The target was a YdhG-like domain-containing protein from Lapidilactobacillus.

Target sequence: MVKYENLPESLAAIPETKYAERIADFIKWVQAEFPNLQLRLAWNQPMFTDHGTFILGLSAAKNHMAIAAEDRAFTKFLPEIEAAGYPHTKQLFQIPWTATIDHDLLKRLIRFNIDDKADVTTVWR

Starting minibinder sequence: EDVEEKLKEILKEVSDFITDDDDEDVIMFYVFASVIKKFGGRLSEEDLLKIVRMVKEFLDSKGVNMSLEEIREALTQ

Structure prediction before any mutation:
């Protein structure tokens, strides 16, 4: 399996330039709103952590941006995820490239996860 | 404990959400993010081995070539 060393390599692998730009812009937005989060790669995809613990993961699929949130955060915000019209599994949700990113929802989800995992010292809870 | 049953449910749901056009990296994201979120980092060695083997079978069925060791590493990052 090819391993990417950094975010630019991960983004360059996204076939559609406009979707790569949308993910890059979203990452910049997350960094601006939450400057203490650290960005790394997991499974060649962008992952935000706080003091080493998982907060948010992203993947650019053909038709959507896939979002992985911590289980407690996902469960708490599921009604709003559904209200936004975002398709989901029991574990992940999708923001179609044709849909608007609900920045308020994502901001609240990320802040909840940071606060809820403040004492977590492992990548995964 | 029903790790095998829960994992089958997860992988079925992942299979419904990914397409033939999705890159290996996307497939890996769906699989590993879903599995790790469900089971966390508190797995016995016996349960981890079950998960690794079942994930290997799933990934092979989707054309994703990962070794058992690579899968174990991905699950324990």
């Amino acid at each position: 399996m090819v391993k990417y060393e950094n975010l630019p390599e991960s983004l360059a692998a996204i076939p559609e330039t406009k979707y790569a730009e949308r993910i890059a812009d979203f990452i910049k937005w997350v960094q601006a709103e939450f400057p203490n989060l650290q960005l790394r790669l997991a499974w060649n995809q962008p992952m935000f952590t706080d003091h080493g613990t998982f907060i948010l993961g992203l993947s650019a699929a053909k038709n959507h941006m896939a979002i992985a949130a911590e289980d407690r955060a996902f469960t708490k915000f599921l009604p709003e995820i559904e209200a936004a019209g975002y398709p989901h599994t029991k574990q992940l949700f999708q923001i179609p490239w044709t849909a608007t990113i609900d920045h308020d929802l994502l901001k609240r989800l990320i802040r909840f996860n940071i606060d809820d995992k403040a004492d977590v010292t492992t990548v995964w809870r | 404990e029903d790790v095998e049953e829960k994992l089958k449910e997860i992988l079925k749901e992942v299979s419904d959400f990914i397409t033939d056009d999705d890159d290996e990296d996307v497939i890996m994201f769906y699989v590993f993010a879903s599995v790790i979120k469900k089971f966390g980092g508190r797995l016995s060695e016996e349960d981890l081995l079950k998960i690794v083997r079942m994930v290997k079978e799933f990934l092979d069925s989707k054309g994703v070539n990962m070794s058992l060791e690579e899968i174990r590493e991905a699950l324990t990052q």

All structures were predicted, and each effect was derived by comparing computed interfaces rather than by measurement.

In the first step, A74E was judged neutral for predicted binding. Binder A74, in helix 4, had hydrogen-bonded to target W43 through its backbone. The glutamate lay against W43, hydrogen-bonded to it and formed a salt bridge with target K3. These additions brought no evident benefit, and the starting design remained the parent, the best design so far.

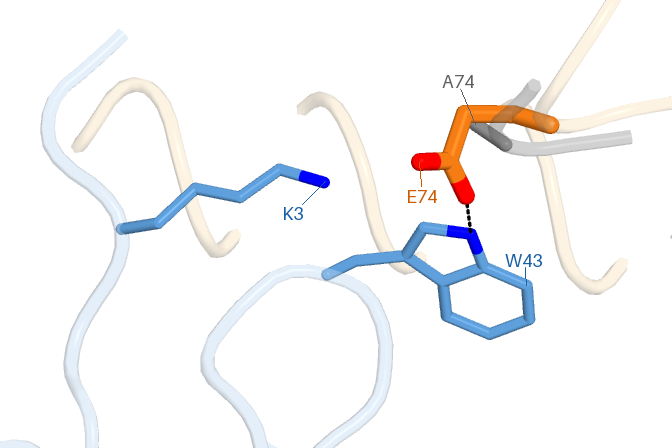
A74E beside target K3 and W43, with the old side chain in gray, the new one in orange and target residues in blue. Dashes in these pictures mark polar contacts in a single prediction; some don't hold up in repeat predictions, and the text doesn't count them.

The second step concerned K37S, with which predicted binding improved. In binder helix 2, the lysine had rested against target A69 and Q91 and hydrogen-bonded to their backbones. Serine instead contacted target E70 and Q91, with hydrogen bonds to Q91 and the D71 backbone. A short hydroxyl side chain probably fitted this polar patch better, although the binder lost contacts from D25 to target Y4 and from A33 to target L92. K37S was carried forward.

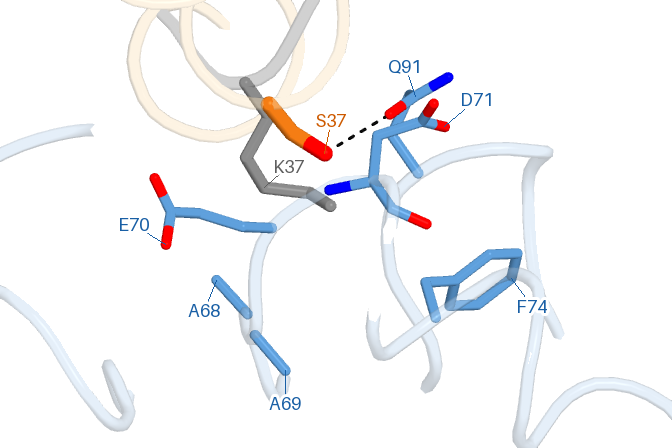
K37S with target A69, E70, D71 and Q91.

The expected effect of G41N/M66Y/A74E on affinity was beneficial. Binder loop residue G41 had only grazed target W124, whereas asparagine lay against it and hydrogen-bonded to its backbone and to target T122. Binder Y66, also in a loop, brushed target M1 and W43, where methionine had made no lasting contact. Binder E74 engaged target W43 and, through its own backbone, W124. Since A74E alone had been neutral, the new amide at position 41 was a plausible contributor, but it was not tested separately. All three substitutions entered the parent.

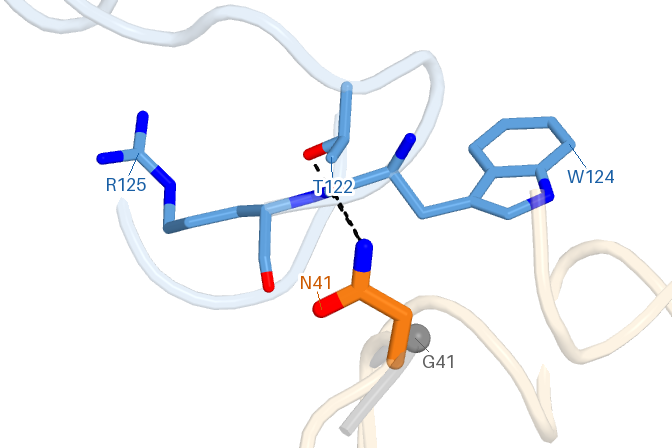
G41N with target T122, W124 and R125.

F32Q/E74Q amounted to a large loss for predicted binding. Both glutamines still touched target W43, but binder position 74 gave up its hydrogen bonds to target W43 and W124, and binder R42 lost its bond to the target R125 backbone. A polar amide at position 32, in helix 2, may also have covered the tryptophan ring less well than phenylalanine. The two effects could not be separated, and the parent was kept.

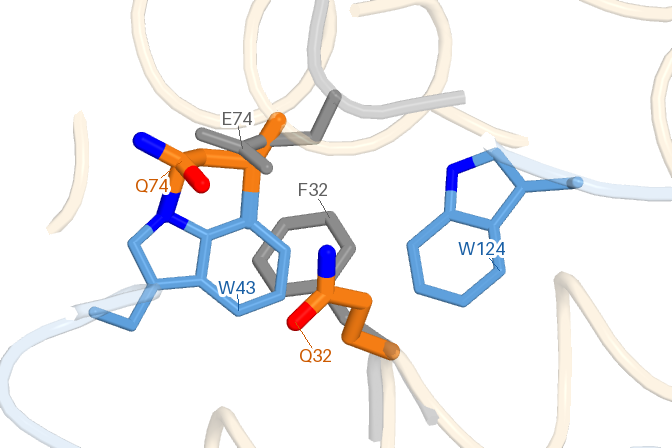
F32Q/E74Q with target W43 and W124.

For Q77P, the computed consequence was weaker binding. The binder's terminal glutamine had contacted target V123 and shared a main-chain hydrogen bond with target W124. Proline leaned on W124 without that bond, and the bond from the binder E74 backbone to W124 also disappeared. Proline lacks an amide hydrogen and restricts the backbone, either of which could have disturbed this pairing. Q77 was retained.

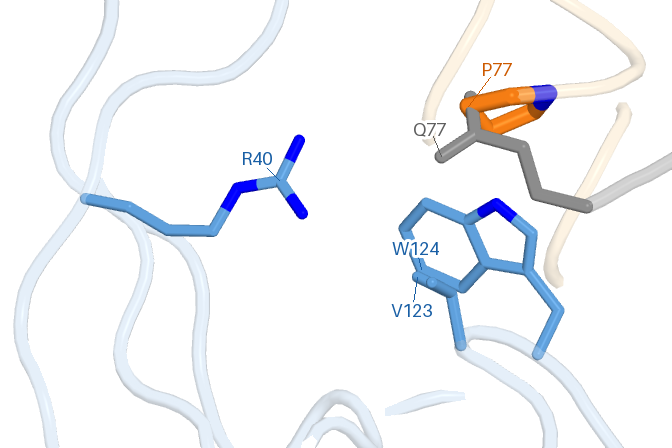
Q77P with target R40, V123 and W124.

The modelled effect of F17S/F32M on affinity was favorable. In binder helix 1, F17 had spread across target P87, H88, T89 and Q94; serine replaced that packing with a hydrogen bond to Q94. Binder M32 kept the contact with target W43. Meanwhile, binder loop residues D21 and D22 gained contacts around target A61 and K62, including a hydrogen bond from D22 to the K62 backbone. Reduced bulk may have let the loop settle closer, though neither substitution could be credited alone. This variant became the parent.

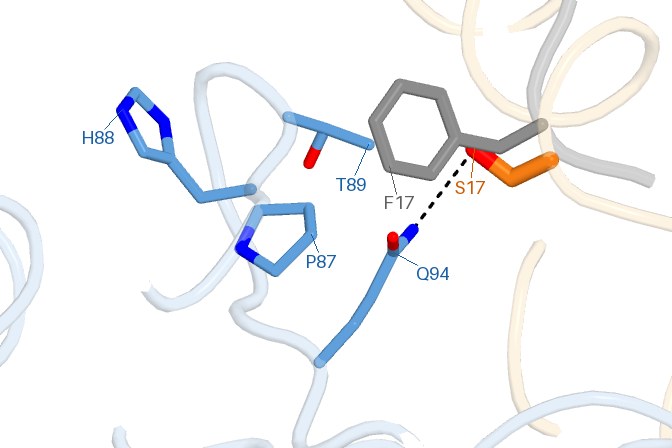
F17S with target P87, H88, T89 and Q94.

D22L/M32I came out as a loss for predicted binding. Leucine could not reproduce the side-chain hydrogen bond from binder D22 to the target K62 backbone and made no persistent contact, while binder D21 lost its salt bridge to K62. Binder I32 still met target W43. Disruption of the acidic loop was a likely cause, although the branched isoleucine may have contributed. Neither substitution was kept.

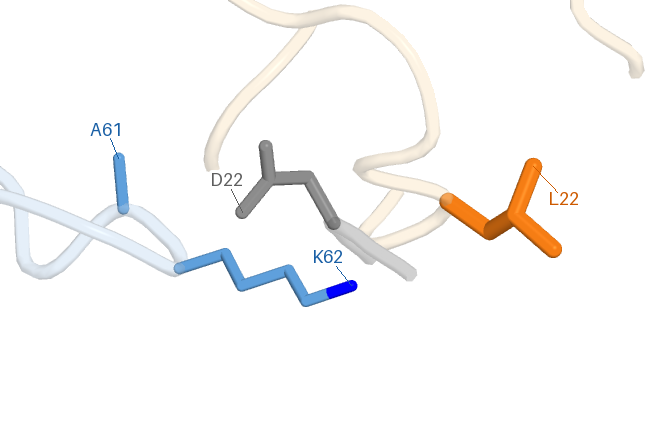
D22L with target A61 and K62.

The next step examined S17L/S37I, and computed binding worsened. Binder L17 lay against target H64 and Q94, and binder I37 against target E70, D71 and Q91. However, the serines' hydrogen bonds to Q94 and the D71 backbone were gone, as was the bond from binder N41 to target T122. Nonpolar contact apparently did not compensate at these polar sites, and the parent stood.

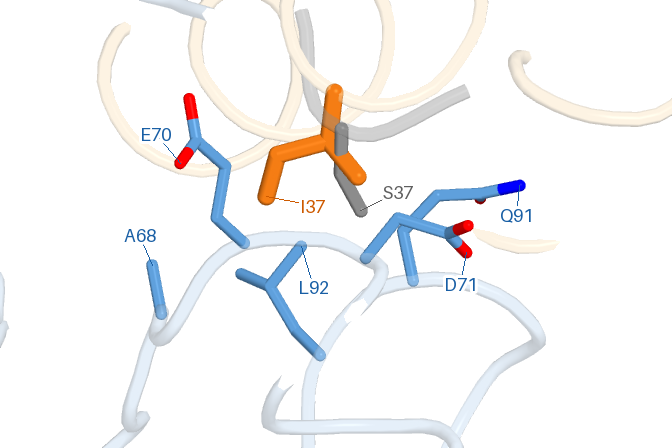
S37I with target E70, D71 and Q91.

The predicted effect of S34L on affinity was detrimental. Binder S34, in helix 2, had only skimmed target Q91 and L92, and leucine made firmer contact with both. Yet binder S17 and S37 lost their hydrogen bonds, and binder Y30 no longer lay against target H64. The larger side chain may have wedged the surrounding surfaces apart. Serine was retained.

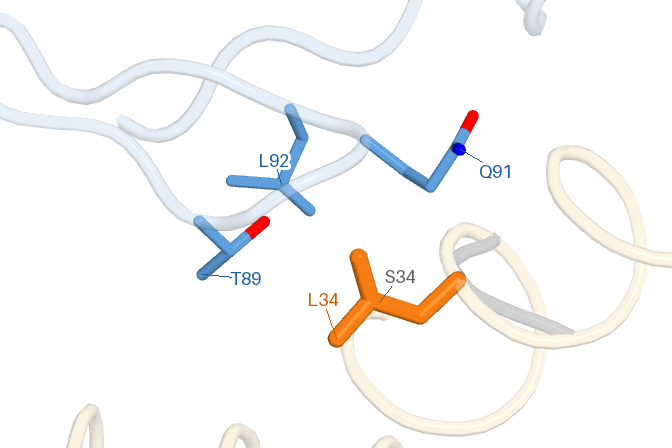
S34L with target T89, Q91 and L92.

F29M/A33S/G40M was a setback for modelled binding. From helix 2, binder F29 had nestled among target W43, Q45, G57, L58, S59 and A68. Methionine reached target L92 but left G57 and A68. Binder S33 also met L92, while M40, like the glycine before it, hardly reached target R125. Binder N41 lost its bond to target T122 and its packing with W124. Poorer filling of the phenylalanine site or a disturbed loop could each have been responsible, and the variant was dropped.

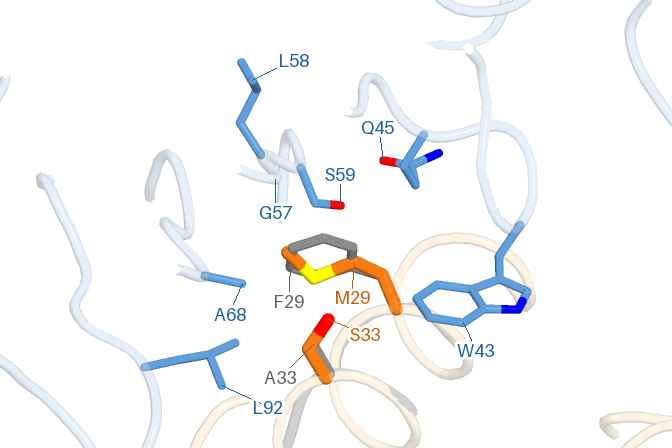
F29M/A33S with target W43, Q45, G57, L58, S59, A68 and L92.

With E13Q/S37K, predicted binding worsened sharply. Binder E13, in helix 1, had lain along target T89 and K90 and hydrogen-bonded to the K90 backbone; glutamine kept only a glancing contact with K90. The restored lysine at binder position 37 scarcely reached target E70 and lacked the bond to the D71 backbone. This agreed with the earlier preference for serine, although the share due to E13Q was unknown. The parent was unchanged.

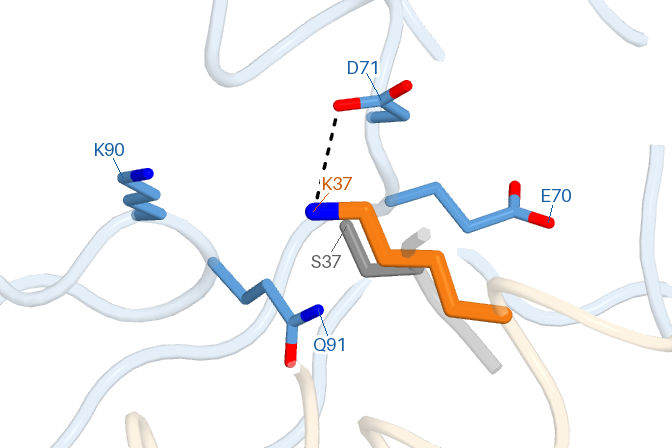
S37K with target E70, D71, K90 and Q91.

The computed effect of D25N/F29L/I36V, all in helix 2, on affinity was strongly detrimental. Binder N25 preserved the hydrogen bond to target N44 and added another to Y4. However, binder L29 fell short of target G57, L58 and A68, and binder V36 kept target W124 but lost W43. The smaller hydrophobic side chains probably left the center of the interface underfilled. None of these substitutions was adopted.

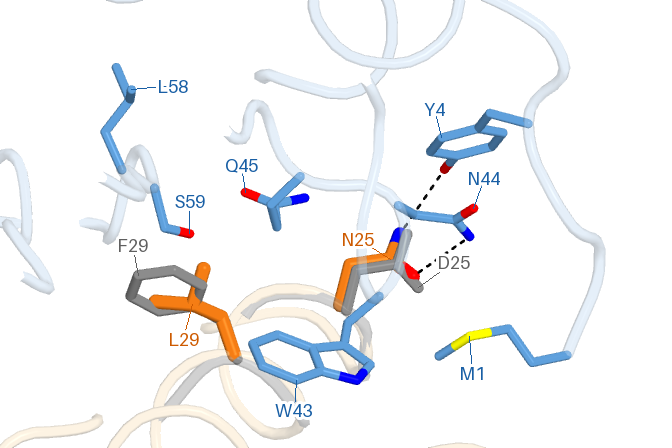
D25N/F29L with target Y4, W43, N44, Q45, L58 and S59.

Y66N appeared to make little difference to predicted binding. The binder's tyrosine had rested on target M1, which asparagine only brushed, while binder D25 picked up a contact with M1. The aromatic ring at this loop position therefore seemed dispensable, but with no clear gain the parent kept Y66.

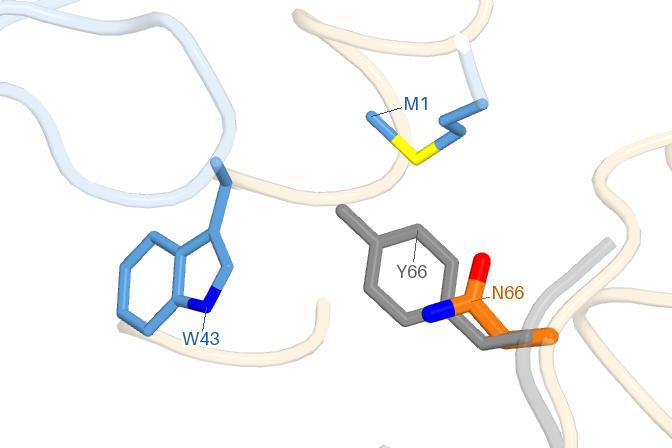
Y66N with target M1 and W43.

The following step concerned T19N, with which modelled binding held. At this binder loop position, threonine and asparagine alike made only marginal contact with target K62 and N63. Exchanging small polar residues at the rim altered no other contact, and the parent was retained.

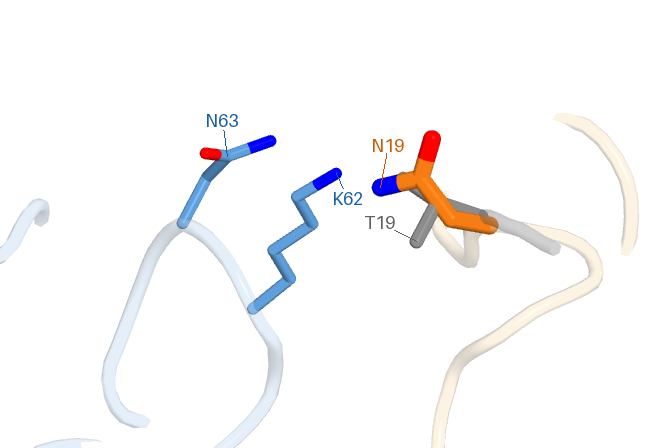
T19N with target K62 and N63.

The expected effect of V26N/M28F/F29S on affinity was highly unfavorable. Binder position 26 traded target A61 for A60 and a hydrogen bond to Q45, and position 28 shifted from target W43 to M1. Binder S29 touched Q45 and hydrogen-bonded to target S59, but surrendered most of the phenylalanine's packing. Binder D25 also let go of target N44. As with the other F29 replacements, accompanying substitutions obscured the cause, but new polar bonds seemed a poor exchange for the ring. The variant was discarded.

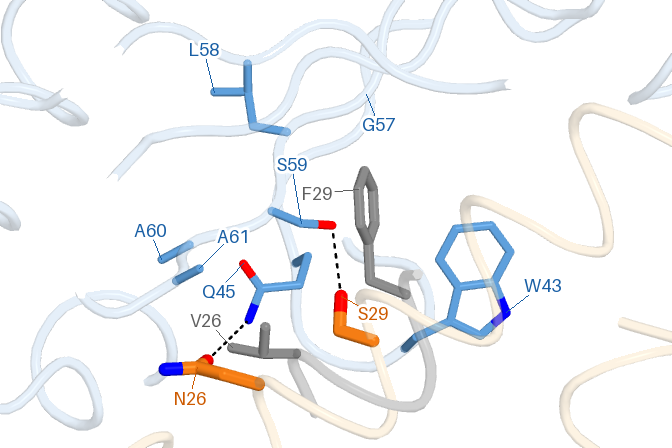
V26N/F29S with target W43, Q45, S59, A60 and A61.

E70P proved essentially neutral for computed binding. Neither glutamate nor proline at this site in binder helix 4 made sustained contact with the target. Contacts gained between binder M28 and target M1, and between binder N41 and target R125, brought no clear advantage. Proline was apparently tolerated despite its tendency to break helices, but it was not carried forward.

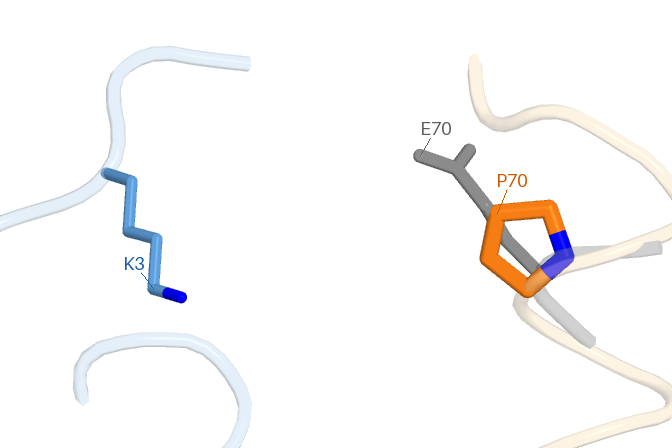
E70P in the binder, with target K3.

In the case of E13A/E24F/L75A, predicted binding fell steeply. Binder A13 still touched target T89 but lost the packing and hydrogen bond with K90. Binder F24 gave up target M1, and A75 lost the leucine's faint contact with target W124. Backbone hydrogen bonds from binder E74 and Q77 to target W124 and V123 also vanished, suggesting that L75 might help position the binder's C terminus. Losses at either end of the binder could have mattered, and the parent stood.

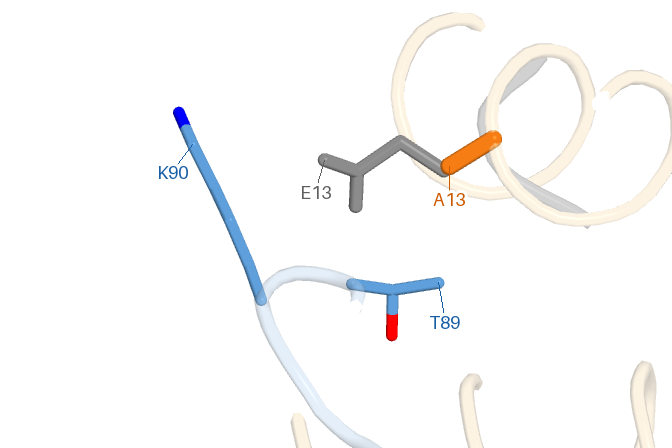
E13A with target T89 and K90.

No appreciable effect on affinity was predicted for E24H. Histidine at this position in binder helix 2 lost the contact with target M1, while binder E13 exchanged packing against target K90 for a salt bridge. The M1 contact thus seemed unimportant, and its loss was unlikely to explain the preceding result. E24 was kept.

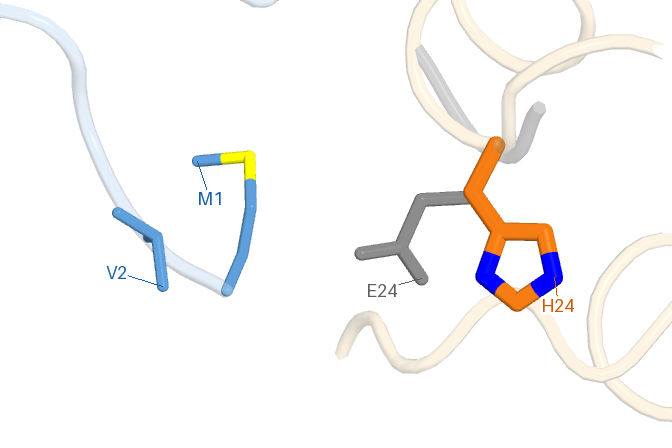
E24H with target M1 and V2.

S37H registered as a loss for modelled binding. Histidine reached target F54, A68 and W124 in addition to E70 and Q91, and hydrogen-bonded to the backbone of target E70 instead of D71. Broader contact was evidently not enough. Together with the lysine and isoleucine variants, this suggested that the site preferred a small residue able to bond to the D71 backbone. The parent retained serine.

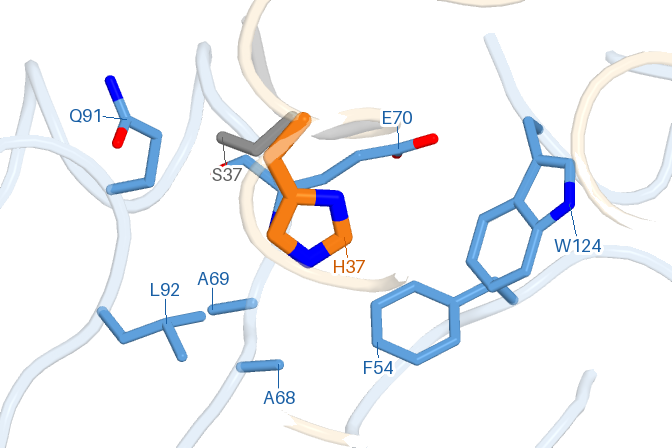
S37H with target F54, A68, E70, Q91 and W124.

The best design overall carried F17S/F32M/K37S/G41N/M66Y/A74E and was predicted to bind far better than the starting design.

Final sequence: EDVEEKLKEILKEVSDSITDDDDEDVIMFYVMASVISKFGNRLSEEDLLKIVRMVKEFLDSKGVNYSLEEIREELTQ

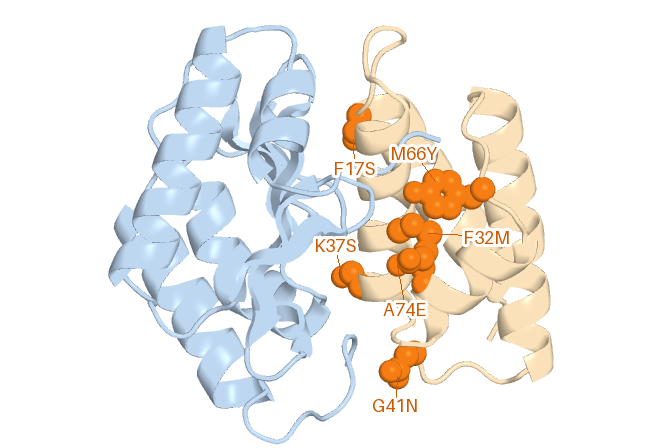
The final complex, with the target in pale blue, the binder in pale orange and side chains that differ from the start as orange spheres.

Taken together, the predictions favored a hydrophobic face on binder helix 2 surrounded by well-placed hydrogen bonds. At its center, aromatic F29 occupied the site formed by target W43, Q45, G57 to S59 and A68, while binder M28, M32 and I36 covered target W43. Binder Y30 hydrogen-bonded to target H64 and Q94 but was never varied. The clearest single-position preferences were for serine at 37, facing the target D71 backbone, a small residue at 34, and a residue at 77 capable of main-chain pairing with target V123 and W124.

Evidence from combined substitutions also favored binder E13 against target K90, S17 near target Q94, an acidic loop beside target K62, N41 near target T122 and W124, and E74 against target W43. Binder positions 19, 24, 66 and 70 tolerated the single replacements tried. The predictions argued against bulk at 34 or 37, proline at 77, and combinations that shrank F29 or replaced hydrogen-bonding side chains with nonpolar ones, even when new contacts appeared.